# Minibinder substitutions at the surface of a pterin diphosphokinase

The target was 2-amino-4-hydroxy-6-hydroxymethyldihydropteridine diphosphokinase.

Target sequence: MALATIGVGANLGAPCENVERAIEALRELGALTARSSLYRSAPWGKREQPEFINAVARIETTLAPRALLASLQGIERRLGRVPGERWGPRAIDLDILLYDDLGFEDDALRIPHRELFERAFVLVPLAEIDASFEAWRNALPLVERATVERIVMPAE

Starting binder: MSKKSKKETAAVALIIRRRKNYERNHKIVMELMPPGAPVEMPLSLWLSDDPEAVKAHLKRLKEQQ

Structure prediction before any mutation:
């Protein structure tokens, strides 16, 4: 059993619904032990671009890193494919952010994920579910931290 | 500065150092390992301020190939 931390992103169709659907699909790969709120992100200063929604989820899995990657890619295809588009946009992105205390790199996979240490859309939701990343979030430049906003859902 | 703020500041300084270590150590890996070669080592070593430990680990990986 390993704790795998998964980044979830969507910017097409109904991106909040797509992120929620992807988080639920992660249960196929192991016990869902934590998940963040949804966060809205946008490139600095750009208003006309599609809204990007991000979250982080954590699963307890028996899958090794490469098998996990392949399974995540399968979920992306199932939930995000537009029929007839080979190179079209994907409704859902799923990334391995962390896998226990593993550091690994080859030509297809990098753990921790390349974006983890530098991007607010990863660190802000990650720090919500893992207090050990609060310092990593707090070390981000203010301009980077300002790119991300938590989506607050009414209690009702 | 409160106790919480001082603890936060020290933790942030450590994190900035670990980011710099990661960048340096990743460059060492890219210099010493064949392109695309799988490199596995604990995250604590990737973040280490001991580049000689990183190099020693890479030497061991090369000997296993």
């Amino acid at each position: 059993m390993a704790l795998a931390t998964i980044g979830v992103g969507a910017n097409l169709g109904a991106p909040c619904e797509n992120v929620e659907r992807a988080i639920e699909a992660l249960r196929e790969l192991g016990a869902l032990t934590a998940r963040s709120s949804l966060y809205r992100s946008a490139p600095w200063g750009k208003r006309e671009q599609p809204e990007f929604i991000n979250a982080v989820a954590r699963i307890e899995t028996t899958l090794a890193p490469r098998a996990l990657l392949a399974s995540l890619q399968g979920i992306e295809r199932r939930l995000g494919r537009v029929p007839g588009e080979r190179w079209g946009p994907r409704a859902i992105d799923l990334d391995i952010l962390l896998y226990d205390d593993l550091g690994f790199e080859d030509d297809a996979l990098r753990i921790p994920h390349r974006e983890l240490f530098e991007r607010a859309f990863v660190l802000v939701p990650l720090a919500e579910i893992d207090a050990s990343f609060e310092a990593w979030r707090n070390a981000l430049p203010l301009v980077e931290r300002a790119t991300v906003e938590r989506i607050v859902m009414p209690a009702e | 500065m409160s106790k919480k703020s001082k603890k936060e500041t020290a933790a942030v300084a450590l994190i900035i150092r670990r980011r710099k270590n990661y960048e340096r150590n990743h460059k060492i890996v890219m210099e010493l390992m064949p392109p695309g070669a799988p490199v596995e080592m604990p995250l604590s070593l990737w973040l280490s301020d001991d580049p000689e430990a990183v190099k020693a680990h890479l030497k061991r990986l090369k000997e296993q190939q």

All structures and binding effects described here were computed in silico rather than measured.

## The binder's first helix, loop and strand

The first design combined R19G, P38G and V39I, and its predicted binding was weaker than that of the starting binder, which served as the reference. Binder Arg19 had only grazed the target, while Pro38 rested on target Phe104 and Val39 formed a backbone hydrogen bond with target Glu105. The variant had no reliable pose. Two new glycines may have loosened the helix and loop.

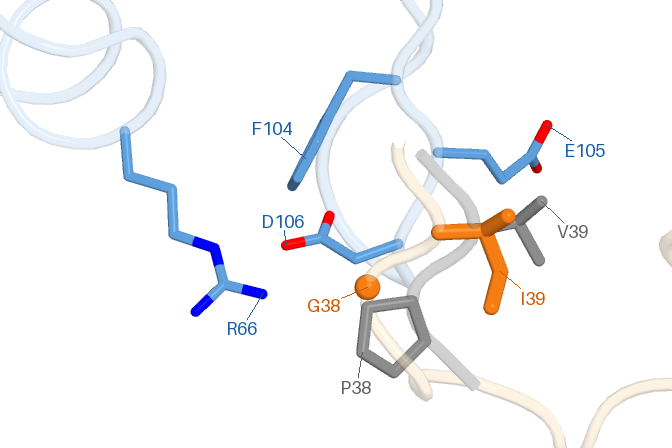
P38G and V39I near target Phe104, Glu105 and Asp106, with old side chains gray, new ones orange and target residues blue. In every panel, a dashed line is a polar contact in that particular model; the text follows the consensus of the predictions, so the two can differ.

With A37L, the modelled complex was about as stable as before. Binder Ala37 had brushed target Glu105 and Asp106, and leucine brushed only Glu105. Binder Pro38 picked up contact with target Asp106, and binder Trp46 with Glu105, to no evident benefit. The reference stood.

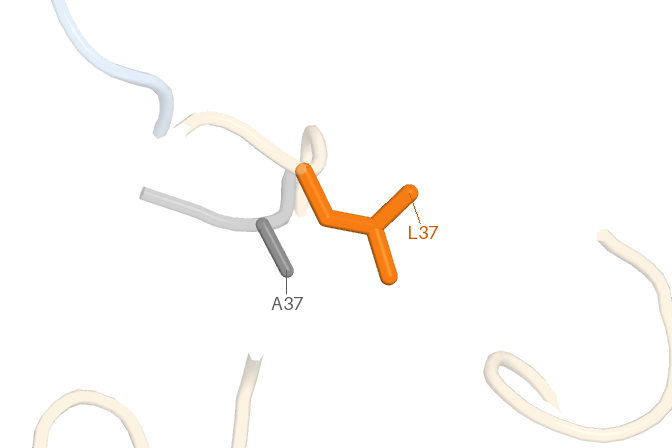
A37L, with no target residue close enough to be drawn.

I16E kept predicted affinity essentially unchanged and was not retained. Isoleucine and glutamate alike only skimmed target Ala139, suggesting that this helix position was exposed enough to accept a charge.

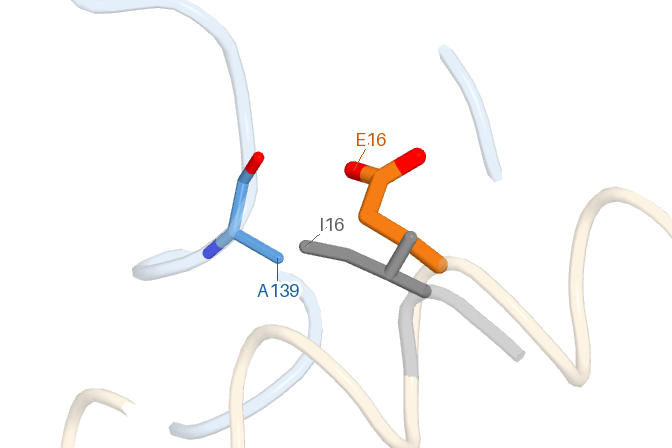
I16E beside target Ala139.

With I15P, M41H and L43Q, predicted binding went down sharply. Binder Ile15 had lain against target Ala135, Trp136 and Ala139. Binder Met41 and Leu43 had formed backbone hydrogen bonds with target Gly103 and Asp101, respectively, and Leu43 also touched target Pro112. No dependable pose remained, so the loss could not be traced to one substitution.

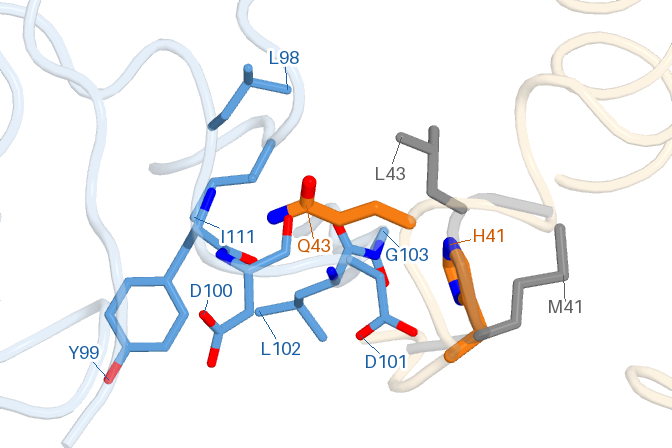
L43Q and M41H near target Asp101, Leu102 and Gly103, with the variant laid onto the reference pose.

The design carrying R18Y, P38N and V39I was predicted to bind far more weakly than the reference, and its placement was uncertain. It replaced binder Arg18, which had leaned on target Trp136, and again altered the pair facing target Phe104 and Glu105. Both this and the first design lost Pro38 and gained Ile39, so either change could have disturbed the entry to the strand.

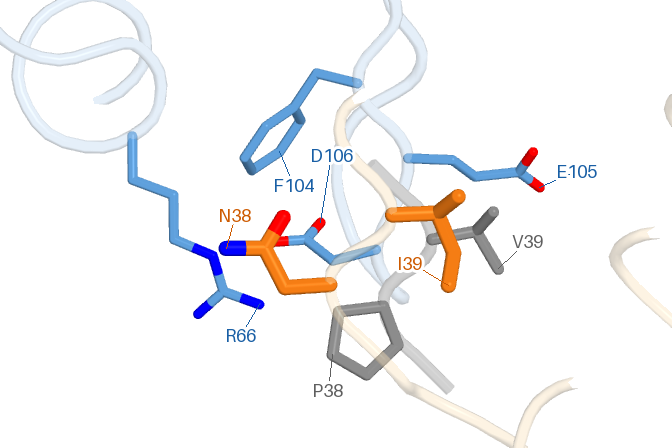
P38N and V39I near target Arg66, Phe104, Glu105 and Asp106.

Given I16V and P42D, the complex was expected to be about as stable as before. Binder Val16 lost the faint contact with target Ala139, and Asp42, like proline, hardly reached target Asp101 and Gly103. Target Phe104 exchanged its contact with binder Glu40 for one with binder Trp46. Both substituted positions appeared peripheral, and neither change was kept.

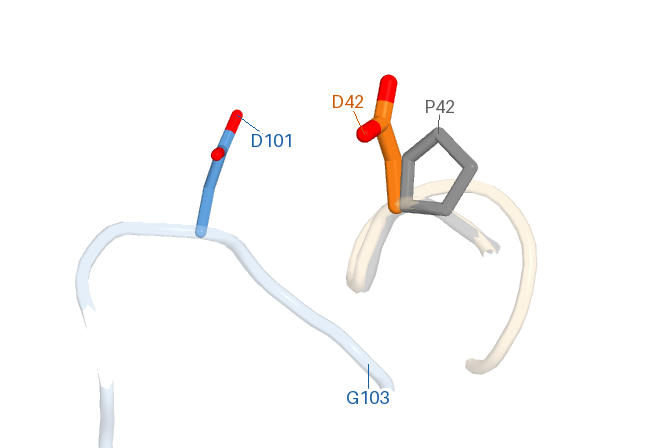
P42D beside target Asp101 and Gly103.

V12L, H26I and L43N together greatly lowered predicted affinity, leaving no trustworthy pose. Binder Val12 had sat against target Asn138 and Ala139, and binder His26 had hydrogen-bonded to target Glu105 while resting on target Arg110. Isoleucine cannot make that side-chain bond, and asparagine at 43 offers less nonpolar surface to target Pro112. Either might have contributed.

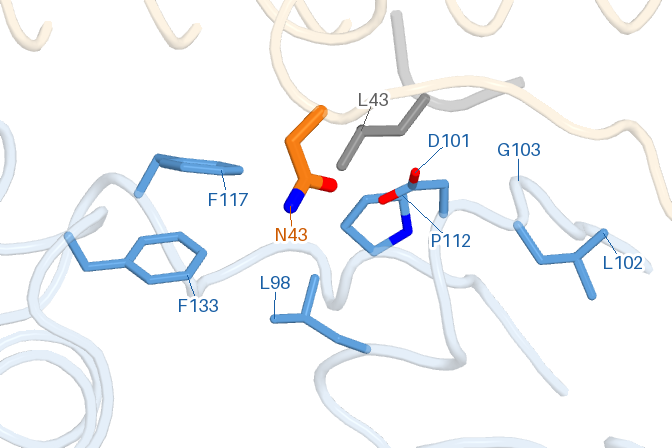
L43N near target Asp101, Gly103, Pro112 and Phe117.

Under A37V, P38E and P42L, computed binding fell steeply and the pose became uncertain. Binder positions 37 and 42 had made only marginal contacts and had tolerated other residues. That cast suspicion on the loss of binder Pro38 from target Phe104, especially with target Glu105 and Asp106 near the incoming glutamate, but the substitution was not isolated.

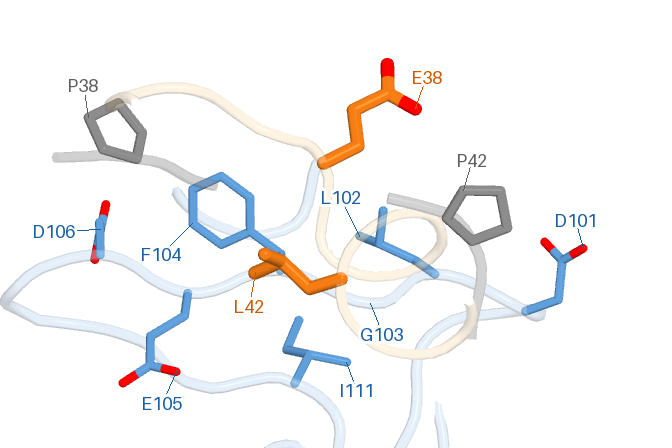
P38E and P42L along target Asp101 to Asp106, with the variant laid onto the reference pose.

## Contacts around the target's helices

The next design carried I15P, E23Y and P42S, and its predicted binding was stronger than that of the reference. Binder Glu23 had been close to the like charge of target Glu118, whereas Tyr23 packed against that residue and hydrogen-bonded to it. Binder Pro15 kept target Ala135 and Trp136 but lost Ala139, Ser42 stayed marginal, and Arg19 settled onto target Phe117.

Relief of charge repulsion was a plausible, unproven explanation. Proline usually strains a helix, yet it was tolerated here, which pointed toward M41H or L43Q in the earlier I15P design. This variant became the reference.

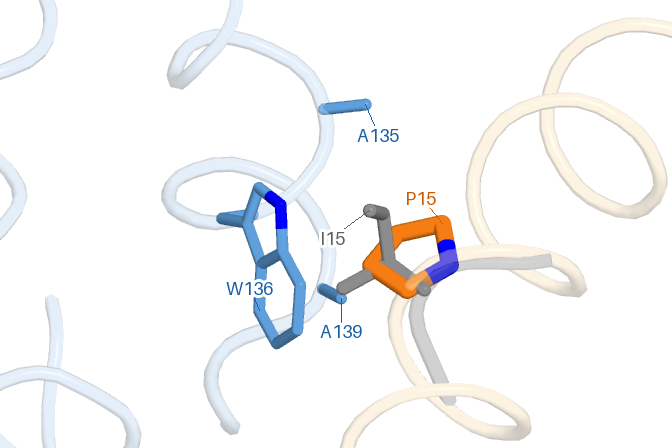
I15P against target Ala135, Trp136 and Ala139.

Once the binder acquired T9A, V12I and S42P, the modelled complex was more stable. Binder position 9 had no lasting target contact in either form, Ile12 met target Asn138 and Ala139 just as valine had, and the restored Pro42 remained marginal. The contacts did not explain the gain, though alanine generally suits helices better than threonine. All three substitutions were carried forward.

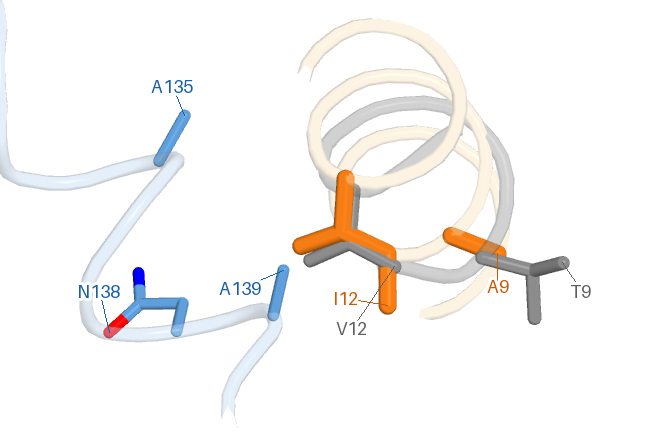
V12I and T9A near target Ala135, Asn138 and Ala139.

I12R, V39L and P42A cut predicted affinity severely, and the binder could not be placed with confidence. A long, charged side chain replaced binder Ile12 against target Asn138 and Ala139. Binder Val39, paired with target Glu105, gave way to leucine, which favors strands less. Either change could have been costly, and the reference was unchanged.

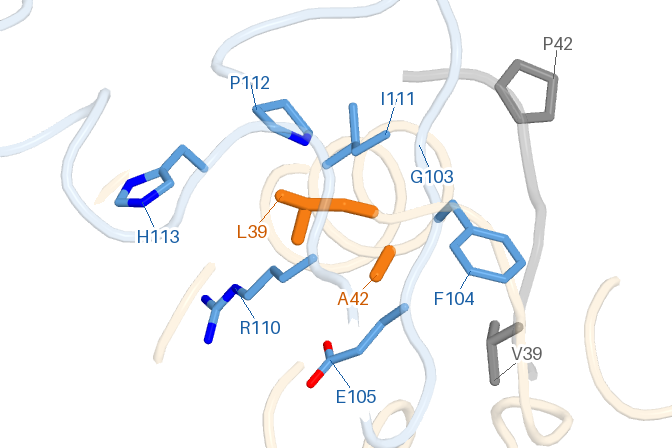
V39L and P42A near target Gly103, Phe104 and Glu105, with the variant laid onto the reference pose.

## The binder's second and third helices

With L43E alone, predicted binding dropped a long way. Binder Leu43 had packed against target Asp101 and Pro112 while hydrogen-bonding to the Asp101 backbone. The variant gave no reliable pose, but glutamate would have put a negative charge beside an aspartate and weakened a nonpolar contact. The earlier glutamine and asparagine designs were also consistent with a need for nonpolar packing here.

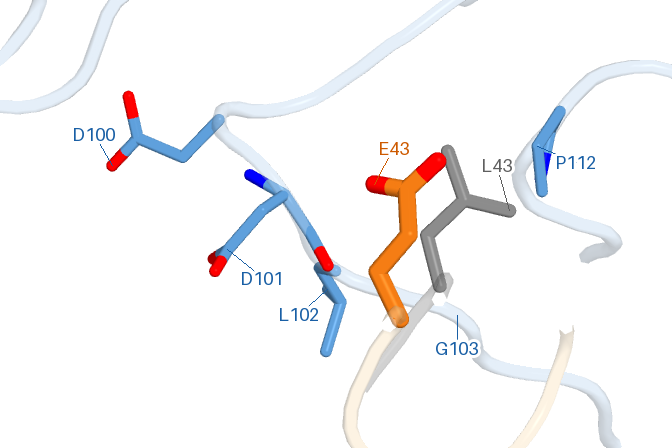
L43E near target Asp100, Asp101 and Pro112, with the variant laid onto the reference pose.

The variant with Y22K, E40N and L43F was predicted to bind much more weakly than the reference and had no well-defined pose. Binder Tyr22 had hydrogen-bonded to target Arg110 and packed against it and Phe117, so lysine would have brought like charges together. Binder Glu40 had lain on target Leu102 and Phe104. Phenylalanine kept position 43 nonpolar but may have been too bulky, although its effect could not be separated.

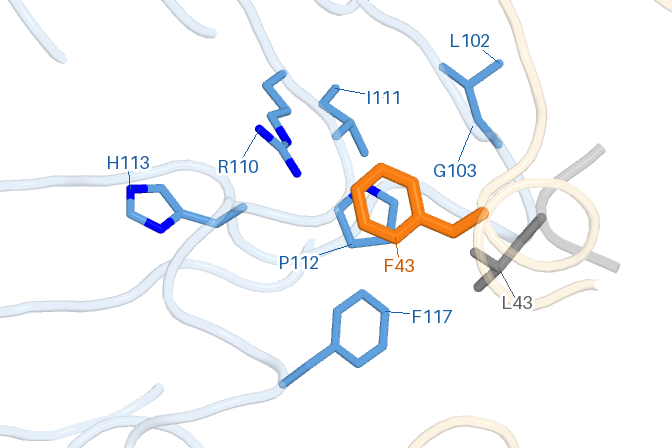
L43F near target Leu102, Pro112 and Phe117, with the variant laid onto the reference pose.

R60K left the modelled complex about as stable as before. Neither side chain, in the binder's third helix, made steady contact with the target, and the swap preserved the charge. It was not adopted.

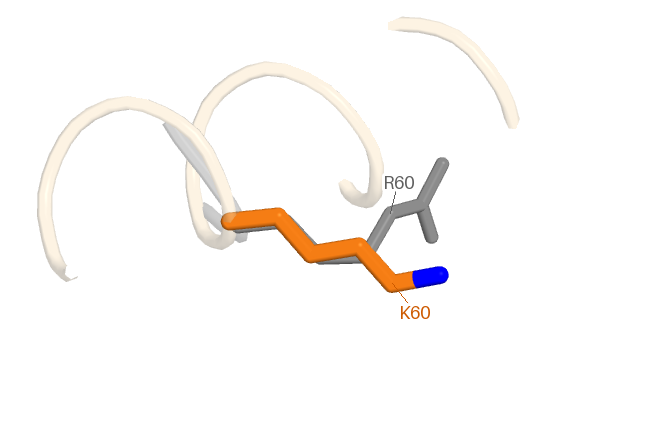
R60K, with no target residue near enough to be drawn.

W46A raised predicted affinity. Binder Trp46 had packed on target Gly103 and hydrogen-bonded to its backbone, while alanine made no steady contact. Elsewhere, binder Tyr22 gained packing and a hydrogen bond to the backbone of target Pro112, and binder His26 gained a hydrogen bond to target Arg110 while losing its packing on Glu105. Removing the large ring may have let the first helix seat better, so a residue that made contacts was not necessarily helping. This design became the reference.

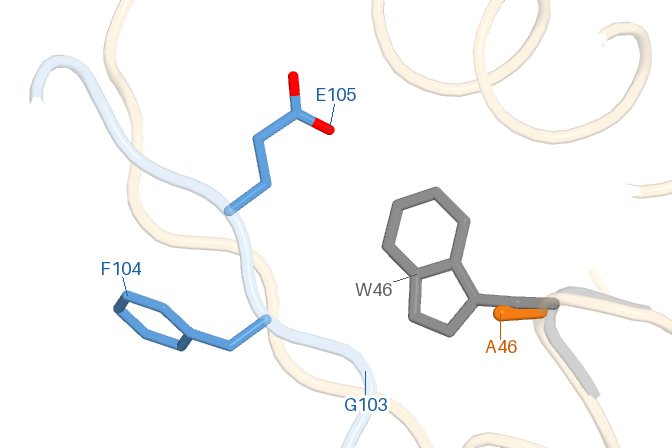
W46A beside target Gly103, Phe104 and Glu105.

## The helix face opposite target Arg110

When R19I and Y22I were introduced, computed binding went down drastically and no credible pose emerged. Binder Arg19 had rested on target Phe117, and binder Tyr22 had touched target Arg110, Pro112 and Phe117, hydrogen-bonding to the first two. Isoleucine lacks both the ring and the hydroxyl, making position 22 the likelier cause, though the two substitutions were not tested apart.

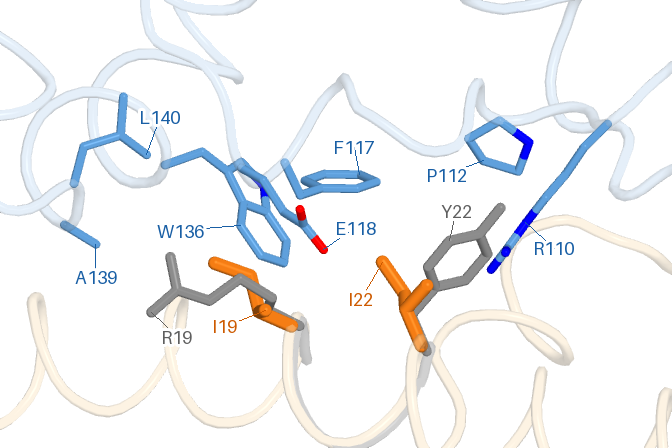
Y22I and R19I near target Arg110, Pro112, Phe117 and Glu118.

The H26D design showed far weaker predicted binding than the reference. Binder His26 had hydrogen-bonded to both target Glu105 and Arg110, a role suited to a ring that can donate and accept. Aspartate could suit the arginine but would be expected to repel the glutamate. Without a reliable pose, this remained an inference.

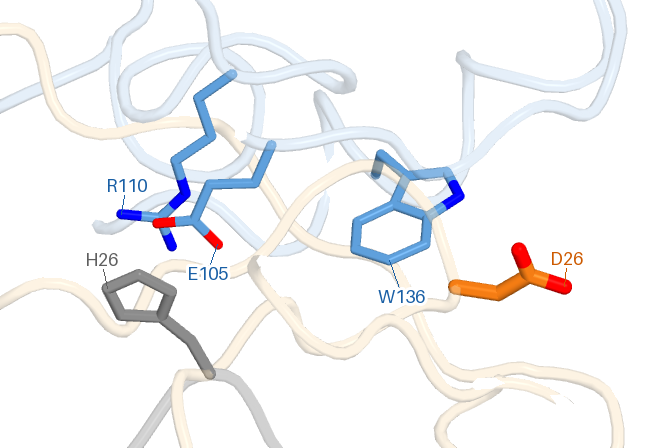
H26D near target Glu105 and Arg110, with the variant laid onto the reference pose.

With P15Q and Y23E, the complex was predicted to be more stable. Binder Gln15 kept the packing on target Ala135 and Trp136 and added a hydrogen bond to Trp136, while also ridding the helix of a proline. Binder position 23 gave up target Glu118, and the restored glutamate formed a salt bridge with target Arg110. Binder His26 lost its hydrogen bond to that arginine, and binder Val29 came to rest on target Glu105.

Glu23 thus had a different partner than at the start, suggesting that its value depended on its surroundings. Neither substitution could be credited alone, and both entered the reference.

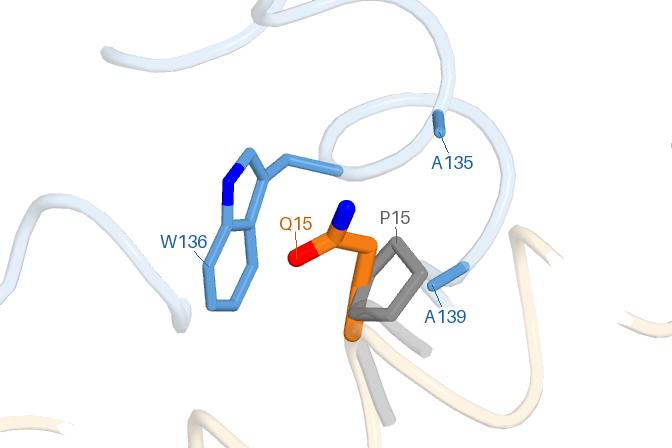
P15Q against target Ala135, Trp136 and Ala139.

Applied to this reference, H26D lowered predicted affinity markedly. Binder Asp26 formed a salt bridge with target Arg110, but the hydrogen bond to target Glu105 was replaced by a close approach of like charges. Binder Val29 also lost contact with target Glu105, as did binder Glu40 with target Phe104. The salt bridge evidently did not make up for these losses, and histidine stayed.

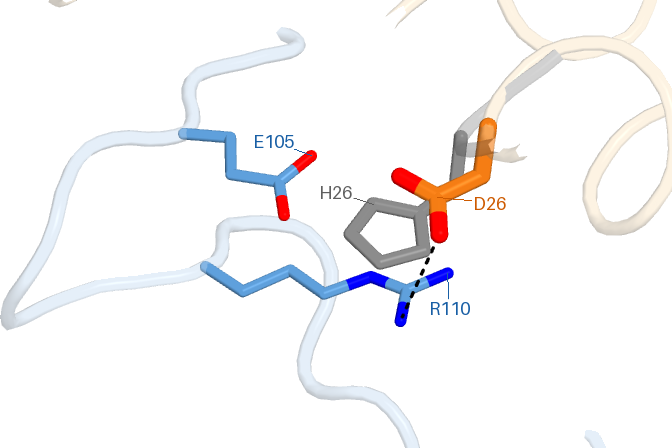
H26D beside target Glu105 and Arg110.

## The interface as a whole

The best design was the reference established by P15Q and Y23E. It differed from the start by T9A, V12I, I15Q and W46A, had a confidently modelled interface, and was predicted to bind far better.

Final binder: MSKKSKKEAAAIALQIRRRKNYERNHKIVMELMPPGAPVEMPLSLALSDDPEAVKAHLKRLKEQQ

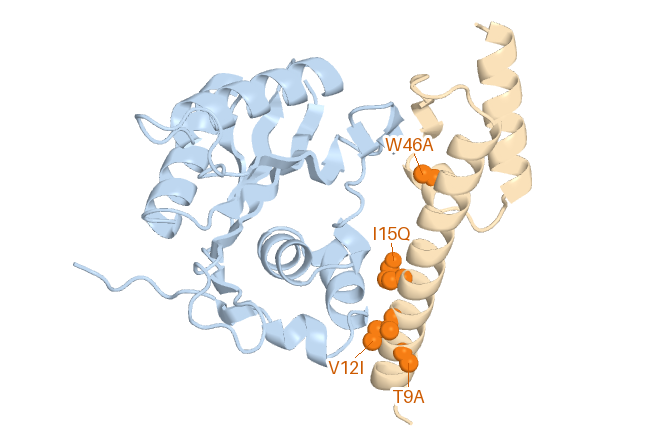
The final complex, with the target pale blue, the binder pale orange and side chains that differ from the start as orange spheres.

The predictions favored a binder that gripped this target with a helix and a short strand. On the helix, they favored a branched nonpolar residue at 12 against target Asn138 and Ala139, and a residue at 15 that packed against target Trp136, with glutamine adding a hydrogen bond. Binder Arg18 and Arg19 covered target Trp136 and Phe117. Around target Arg110, the preferred binder residues were an aromatic hydrogen-bonding Tyr22, an acidic Glu23, and a His26 that could also bond to target Glu105.

Along the target's strand, the predictions favored keeping binder Pro38 and Glu40 against target Phe104, with backbone bonds from binder Val39, Met41 and Leu43 to target Glu105, Gly103 and Asp101. Leucine was preferred at 43, and a small side chain over tryptophan at 46. Binder positions 16, 37, 42 and 60 tolerated some change with little effect.

The clearest things to avoid, by these predictions, were acidic residues at binder positions 26 and 43, each beside a target carboxylate. Replacing binder Tyr22, Pro38 or Val39 also accompanied predicted losses every time, though only in combination with other substitutions.